Target sequence, a transglycosylase from the Bacillus cereus group: MKPVKAQCEKCNHVFTVRFHKLRLSNQVDKHFFICPKCKEEYVSYYSNRKMRQLQDEISEMYSRFRKCKTEEEAGVLDMKLQKRQAEYERIRDELKTKVEGE

Starting nanobody (VHH) sequence: QVQLVESGGGSVQAGGSLRLSCAASGSSFDILRMGWYRQAPGKQRELVAAIINGSFTIYADFVKGRFTISRDNAKNTVYLQMNSLKPEDTAVYYCKARATHLYFPGVFESYWGQGTQVTVSS

Co-folded model of the target and the binder:
């Protein structure tokens, strides 16, 4: 896994990102990192159980493209994938709004 | 984070050709799907073509073999070769990428470019 680098927006320090996970409430996780110099916190995303389930399903569907033998098969799989991705994005956006609005 | 920069838009006469490019930049991501969407005034944004896992291509029905999507995996760049252009192809063309984060496997984000205008006159 390649190291992730970031530049802190507050103090301009460049550092290797270290991701943290914090359980906020029933099945909601906050994923974030901290600038090691100024300690500014940066939230990457929030997840809940449905999002984690969709992540697994979407990952599996992408791996299935290697087994497609025709453009028609790939098109059908892509259509199903677009539906799952849309649901993932909807829940992600709703969850972010709910958590940060509160 | 992924940034997408489109280029290659412009004006041509019907029957002409244009080649769009979309370069993806940024670190810590793996691009799973890249493609082109278009939006004409007063219409919904619609898929034109996509390339999945760098190898499988899909096209909207209206393309009918006139457009070809390709990818240079070494540069994270996607091209749309548009031939036999028609006035109804006039639209803003948007690059879209779907990527997974290398550190958070299974996290999927979508990124859009700013758009490039394609105008086809009769």
């Amino acid at each position: 896994m390649k190291p992730v680098k970031a530049q802190c927006e507050k103090c301009n320090h460049v550092f290797t990102v270290r991701f943290h996970k914090l359980r906020l409430s029933n099945q909601v996780d906050k994923h974030f990192f901290i600038c090691p110099k100024c300690k500014e916190e940066y939230v990457s995303y929030y997840s809940n159980r449905k999002m984690r389930q969709l992540q697994d399903e979407i990952s599996e569907m992408y791996s299935r493209f290697r087994k497609c033998k025709t453009e028609e098969e790939a098109g059908v799989l892509d259509m199903k994938l677009q539906k799952r991705q849309a649901e993932y994005e909807r829940i992600r956006d709703e969850l972010k709004t709910k958590v940060e609005g509160e | 984070q992924v940034q997408l920069v489109e280029s290659g838009g412009g004006s041509v006469q019907a029957g002409g050709s244009l080649r769009l490019s979309c370069a993806a930049s940024g670190s810590s991501f793996d691009i799973l799907r890249m493609g082109w969407y278009r939006q004409a005034p007063g219409k919904q944004r619609e898929l034109v073509a996509a390339i999945i896992n760098g190898s499988f291509t899909i096209y909207a029905d209206f393309v009918k073999g006139r457009f070809t999507i390709s990818r240079d995996n070494a540069k994270n760049t996607v091209y749309l070769q548009m031939n036999s252009l028609k006035p109804e192809d006039t639209a803003v063309y948007y690059c879209k990428a779907r990527a997974t984060h290398l550190y958070f496997p299974g996290v999927f984000e979508s990124y859009w470019g700013q758009g490039t205008q394609v105008t086809v006159s009769s």

The site combined a helical face with a neighboring patch of loops and strands. The target's helices presented aromatic Tyr62 and Phe65 alongside charged Asp78, Glu89 and Arg92, while its Met1, Val4, Phe19 and Tyr45 made the patch largely hydrophobic. Residues are numbered sequentially along each chain, not by an antibody scheme. All complexes were modeled, and every binding outcome is a prediction drawn from them rather than a measurement.

## Mutant 1: G106Y

The first swap replaced Gly106 in the binder's CDR3, which only grazed target Gln55 and Ser59. Predicted binding was unchanged, and the starting design remained the parent. Tyr106 lay against Gln55 and formed a backbone hydrogen bond to it, apparently too little to matter.

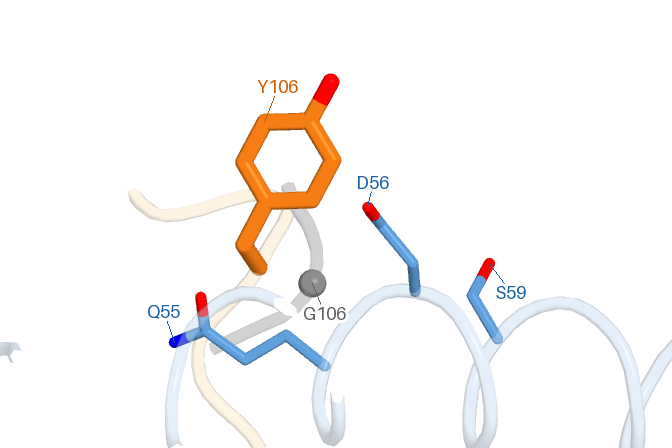
G106Y near target Gln55, Asp56 and Ser59, with the old residue gray, the new one orange and the target blue. The close-ups each come from a single predicted structure, whose polar contacts are dashed; the text follows the consensus of the predictions, so the two can differ.

## Mutant 2: I52Q and S110I

Binder Ile52 in CDR2 rested on target Tyr62, Phe65 and Asp78, while Ser110 in CDR3 hydrogen-bonded to target Glu89. The mutant scored far below the parent and could not be placed reliably on the target. A polar amide may suit the aromatic surface poorly, and isoleucine lacks serine's hydroxyl, but the two effects were not separated.

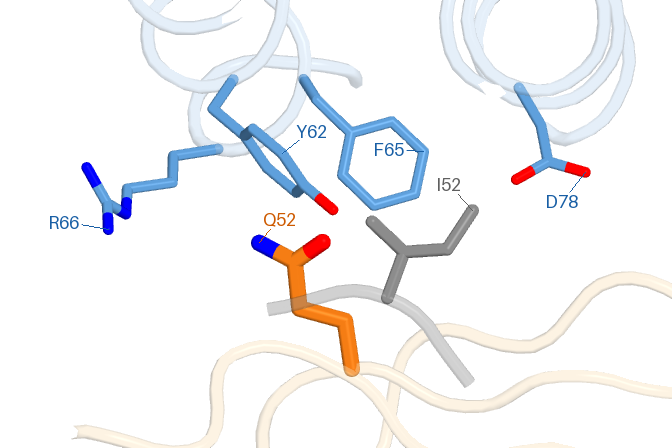
I52Q with target Tyr62, Phe65, Arg66 and Asp78.

## Mutant 3: F56K and Y59S

In the binder's CDR2, Phe56 touched target Phe65, and Tyr59 had no consistent partner. This pair outperformed the parent in silico and was carried forward. Lys56 kept the Phe65 contact, reached target Arg66 and hydrogen-bonded to the backbone of Cys68. Ser59 bonded to target Glu71 through both backbone and side chain, while binder Ile52 lost contact with Asp78. The added polar bonds probably helped, though neither swap was tested alone.

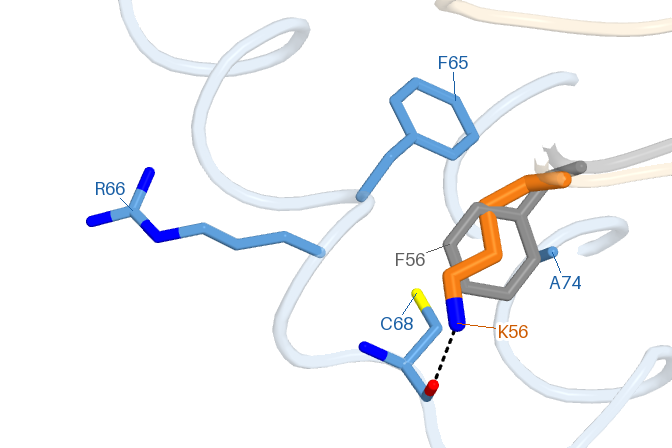
F56K beside target Phe65, Arg66, Cys68 and Ala74.

## Mutant 4: V107Y

Val107 in CDR3 sat against target Tyr45. With tyrosine there, predicted binding improved, and the mutant became the parent. The larger ring retained Tyr45 and extended to target Met51 and Arg92. This broader packing seemingly outweighed the loss of binder Glu109's salt bridge to Arg92.

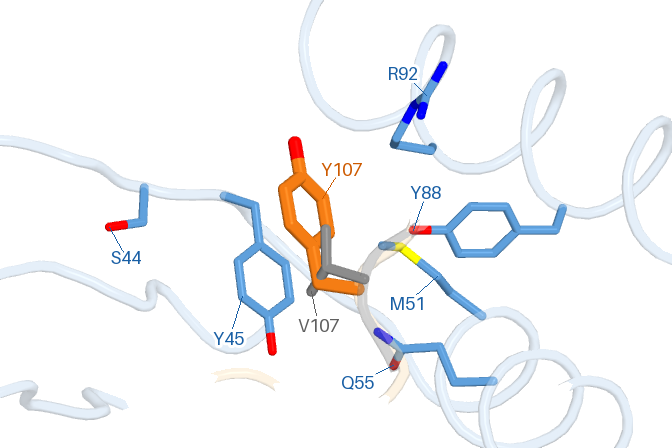
V107Y among target Tyr45, Met51, Tyr88 and Arg92.

## Mutant 5: S28W and R98I

Ser28 in CDR1 touched target Val4, and Arg98 in CDR3 hydrogen-bonded to target Gln82 and leaned on Gln85. The mutant ranked better, so both swaps were kept. Trp28 spread across target Val4, Ala6, Val17, Phe19 and Phe33. Ile98 retained only Gln85, and binder Glu109 regained its salt bridge to Arg92. Covering the hydrophobic patch with an indole is a plausible explanation, but the gain belongs to the pair.

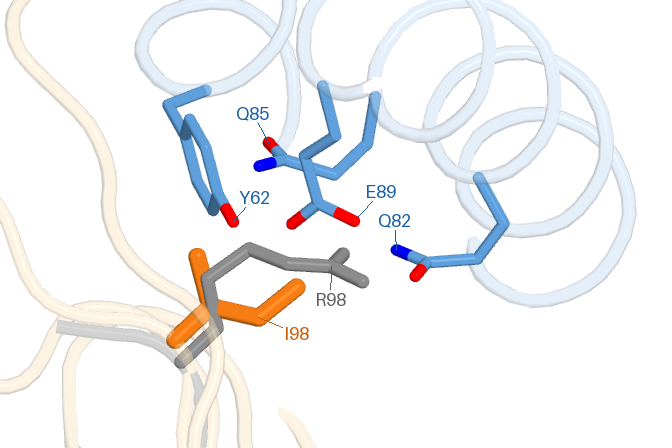
R98I with target Tyr62, Gln82, Gln85 and Glu89.

## Mutant 6: N53L

Asn53 in CDR2 hydrogen-bonded to the backbone of target Tyr62. The leucine mutant scored level with the parent and was not adopted. Leu53 made nonpolar contact with Tyr62, which may have compensated for the lost bond.

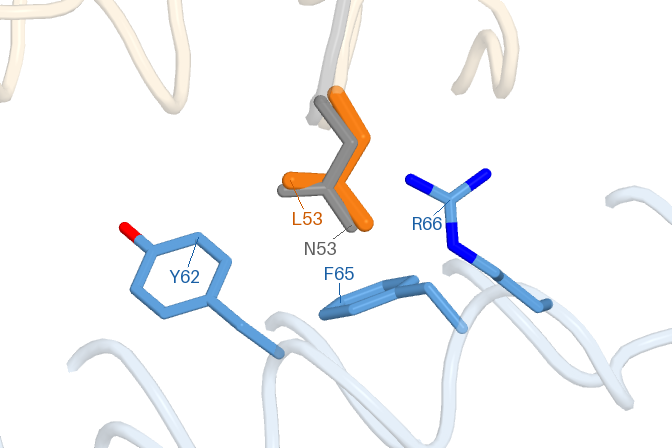
N53L near target Tyr62, Phe65 and Arg66.

## Mutant 7: N53L and Y103F

The Asn53 swap recurred with a change at CDR3 Tyr103, which contacted target Met1, Lys2, Val4 and Phe19 and hydrogen-bonded to the Lys2 backbone. Predicted binding held steady, and the parent stayed. Leu53 again met Tyr62, as did binder Phe108, while Phe103 kept only Val4 and Phe19. Gains and losses may have balanced.

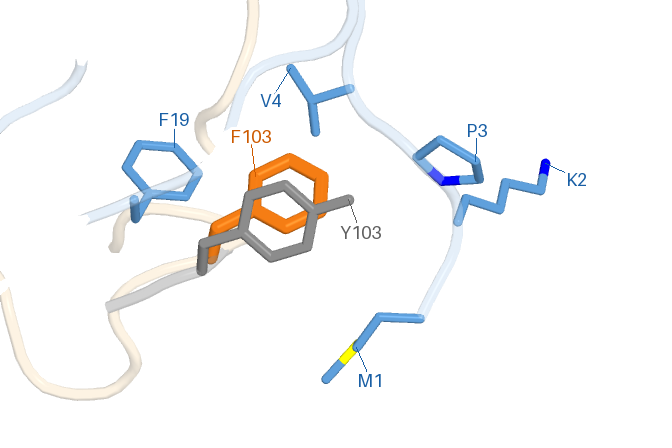
Y103F with target Met1, Lys2, Pro3, Val4 and Phe19.

## Mutant 8: I52L and I58R

In CDR2, Ile52 lay on target Tyr62 and Phe65, and Ile58 on target Glu71, Ala74 and Asp78. The mutant ranked alongside the parent and was set aside. Leu52 contacted Phe65, Ala74 and Asp78, while Arg58 touched target Gly75 and Met79 and formed a salt bridge with Asp78. Binder Ser59 lost its bonds to Glu71, possibly canceling any benefit of the new charge pair.

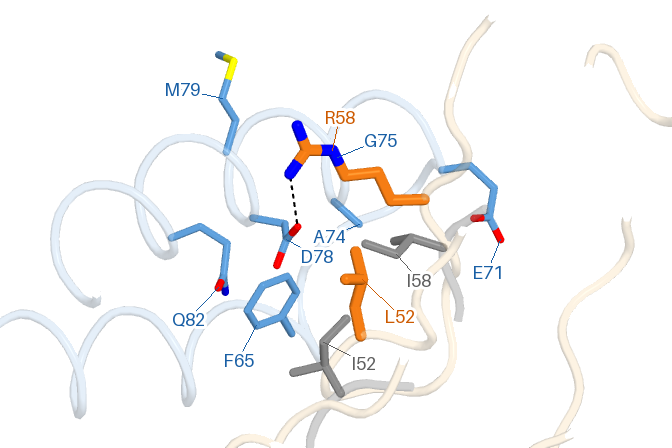
I58R and I52L near target Phe65, Glu71, Asp78 and Met79.

## Mutant 9: Y103F

This swap alone removed the hydroxyl from binder Tyr103, which lay against the target's N-terminus and Phe19. No change in affinity was predicted, and the parent was retained. Phe103 lost the hydrogen bond to target Lys2 but preserved the packing and added Pro3, suggesting that the ring was sufficient.

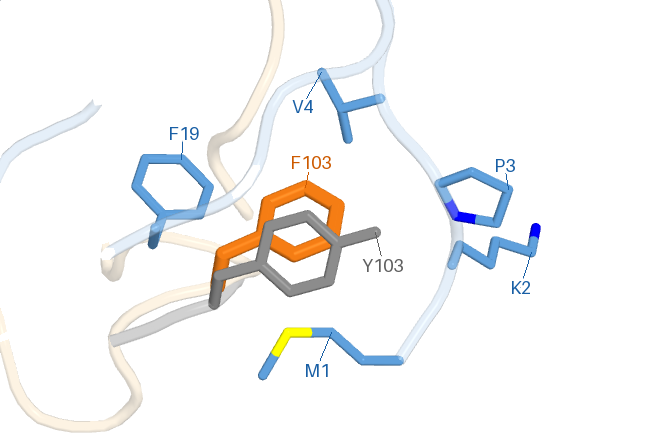
Y103F beside the target's Met1 to Val4 segment and Phe19.

## Mutant 10: N53L and A99V

Binder Asn53, bonded to the target's Tyr62 backbone, was replaced together with CDR3 Ala99, which made no lasting target contact. The mutant matched the parent in silico and was not kept. Leu53 rested on Tyr62, and Val99 stayed out of the interface. Binder Glu109 lost its salt bridge to Arg92 without evident cost.

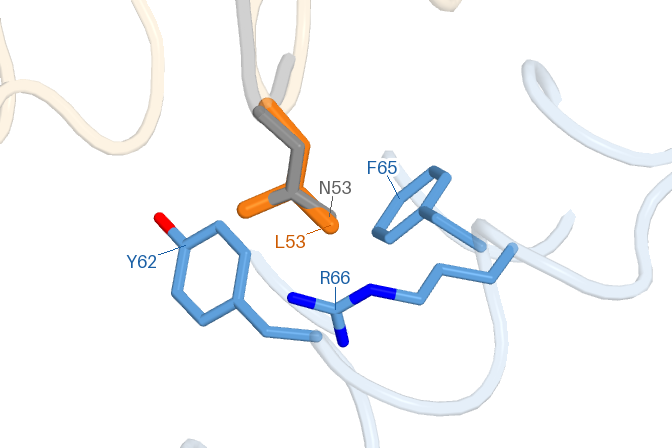
N53L alongside target Tyr62, Phe65 and Arg66.

## Mutant 11: F29L and A99V

Neither Phe29 in CDR1 nor Ala99 in CDR3 consistently touched the target. Predicted binding was unchanged, leaving the parent in place. The replacements also found no partners, which probably explains the result. Elsewhere, binder Phe108 picked up target Ser59, and the Glu109 salt bridge again disappeared.

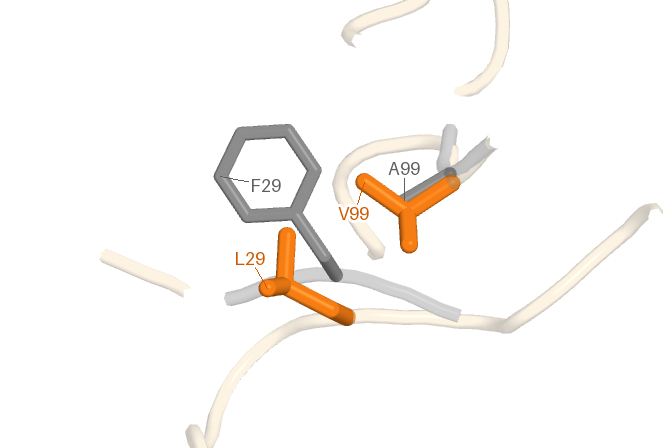
F29L and A99V, with no target residue close enough to draw.

## Mutant 12: R33G and N53D

Arg33 in CDR1 formed a salt bridge with target Asp78 and lay against Gln82, while binder Asn53 bonded to the Tyr62 backbone. The mutant ranked far worse and was discarded. No dependable binding geometry emerged. Glycine removed a positive charge and aspartate added a negative one, plausibly a poor combination for a face bearing Asp78.

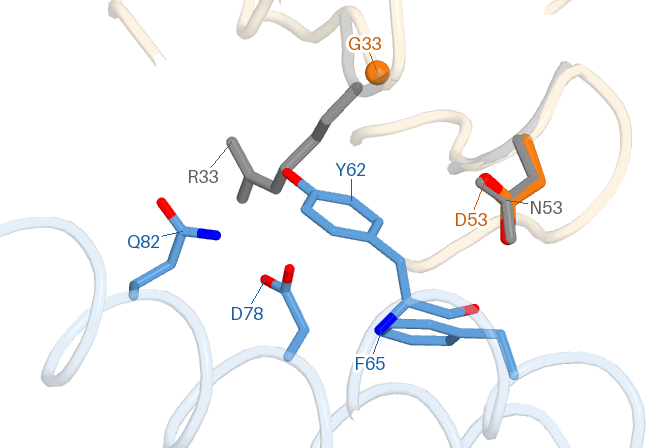
R33G and N53D laid onto the parent's pose, with target Tyr62, Phe65, Asp78 and Gln82.

## Mutant 13: R33S

Here binder Arg33, the partner of target Asp78 and Gln82, was changed alone. The swap was expected to reduce affinity and was dropped. Ser33 hydrogen-bonded to target Tyr62, and new contacts elsewhere included a bond from binder Lys96 to Gln82. However, binder Phe108 lost its packing against target Tyr88 and its backbone bond to Arg92. A short, neutral side chain apparently could not replace arginine's reach and charge.

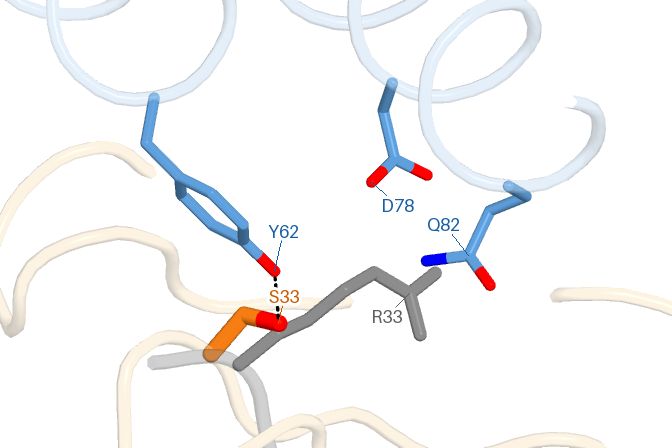
R33S with target Tyr62, Asp78 and Gln82.

## Mutant 14: Y103F and F108Y

Binder Tyr103, at the target's N-terminus, was swapped along with CDR3 Phe108, which touched target Gln55, Ile58 and Tyr88 and made backbone hydrogen bonds to Tyr88 and Arg92. The mutant scored about the same, so the parent stood. Phe103 kept target Met1, Val4 and Phe19. Tyr108 exchanged the Gln55 contact for a hydrogen bond to the target's Ser59 backbone and preserved the rest. Either aromatic residue seemed acceptable at these positions.

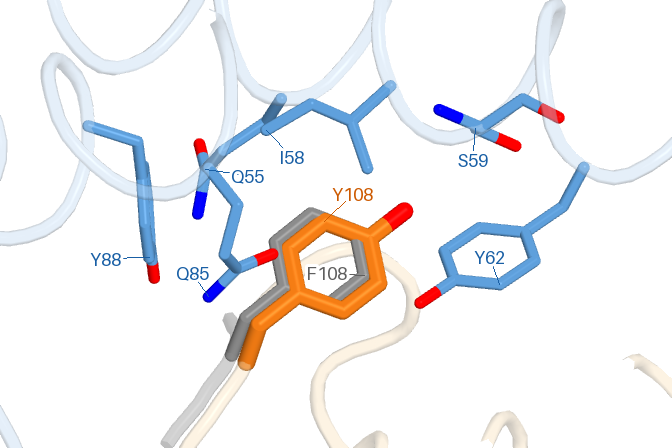
F108Y among target Gln55, Ile58, Ser59 and Tyr88.

## Mutant 15: L32F and G106P

Leu32 in CDR1 contacted target Tyr62, and in this parent binder Gly106 made a backbone hydrogen bond to target Gln55. The mutant underperformed in silico and was not retained. Phe32 still met Tyr62, but Pro106 had no stable contact. Nearby, binder Phe104 lost target His31 and Tyr45, and Phe108 lost its backbone bond to Tyr88. Proline's constrained backbone may have distorted CDR3, although L32F could also have contributed.

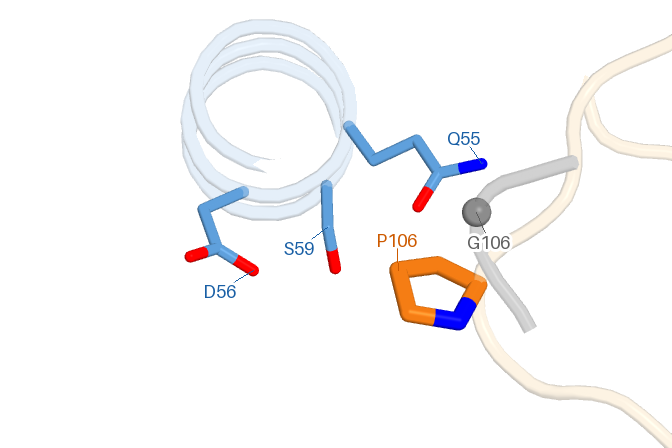
G106P near target Gln55, Asp56 and Ser59.

## Mutant 16: R33P and S110R

Binder Arg33 paired with target Asp78 and touched Gln82, while binder Ser110 hydrogen-bonded to Glu89. Predicted binding was sharply reduced, and the parent was kept. The modeled complex was too uncertain to assign contacts. Proline could not supply the salt bridge, and arginine may have been too bulky at position 110 despite complementing Glu89 in charge.

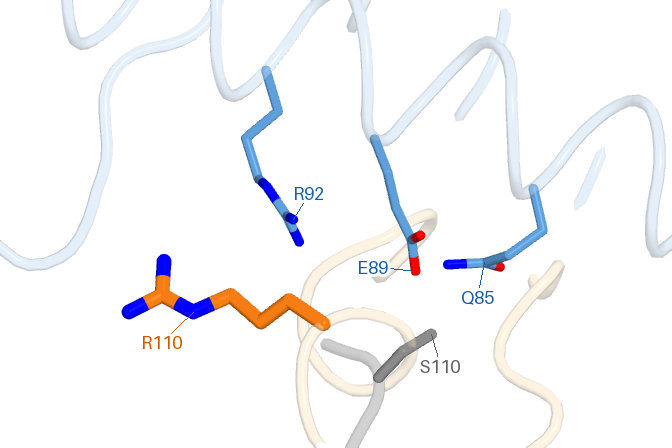
S110R laid onto the parent's pose, with target Gln85, Glu89 and Arg92.

## Final design and target preferences

The best design was mutant 5, which carried S28W, F56K, Y59S, R98I and V107Y and ranked far better than the start in predicted binding.

Final sequence: QVQLVESGGGSVQAGGSLRLSCAASGSWFDILRMGWYRQAPGKQRELVAAIINGSKTISADFVKGRFTISRDNAKNTVYLQMNSLKPEDTAVYYCKAIATHLYFPGYFESYWGQGTQVTVSS

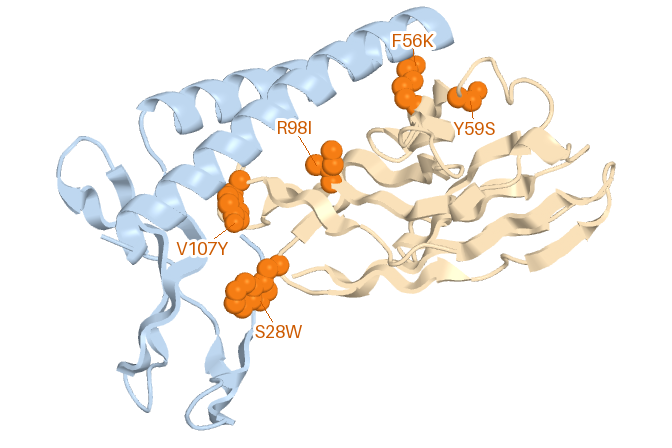
The final complex, with the target pale blue, the binder pale orange and side chains that differ from the start as orange spheres.

The predictions favored broad aromatic packing in and beside the hydrophobic patch. Binder Trp28, Tyr103 and Phe104 gathered around target Phe19, while Tyr107, the only swap shown to help alone, spanned target Tyr45, Met51 and Arg92. Binder positions 103 and 108 accepted phenylalanine or tyrosine.

On the helical face, the models favored long, positive Arg33 opposite target Asp78, an aliphatic residue at binder position 52 against Phe65, and the Lys56 and Ser59 pair bonding to target Cys68 and Glu71. Ile98, introduced with Trp28, sat against target Gln85, and position 53 tolerated asparagine or leucine.

The predictions argued most consistently against replacing Arg33. Glutamine at 52, aspartate at 53, phenylalanine at 32, proline at 106 and bulky replacements for Ser110 also warrant caution, although each appeared only in an unfavorable pair.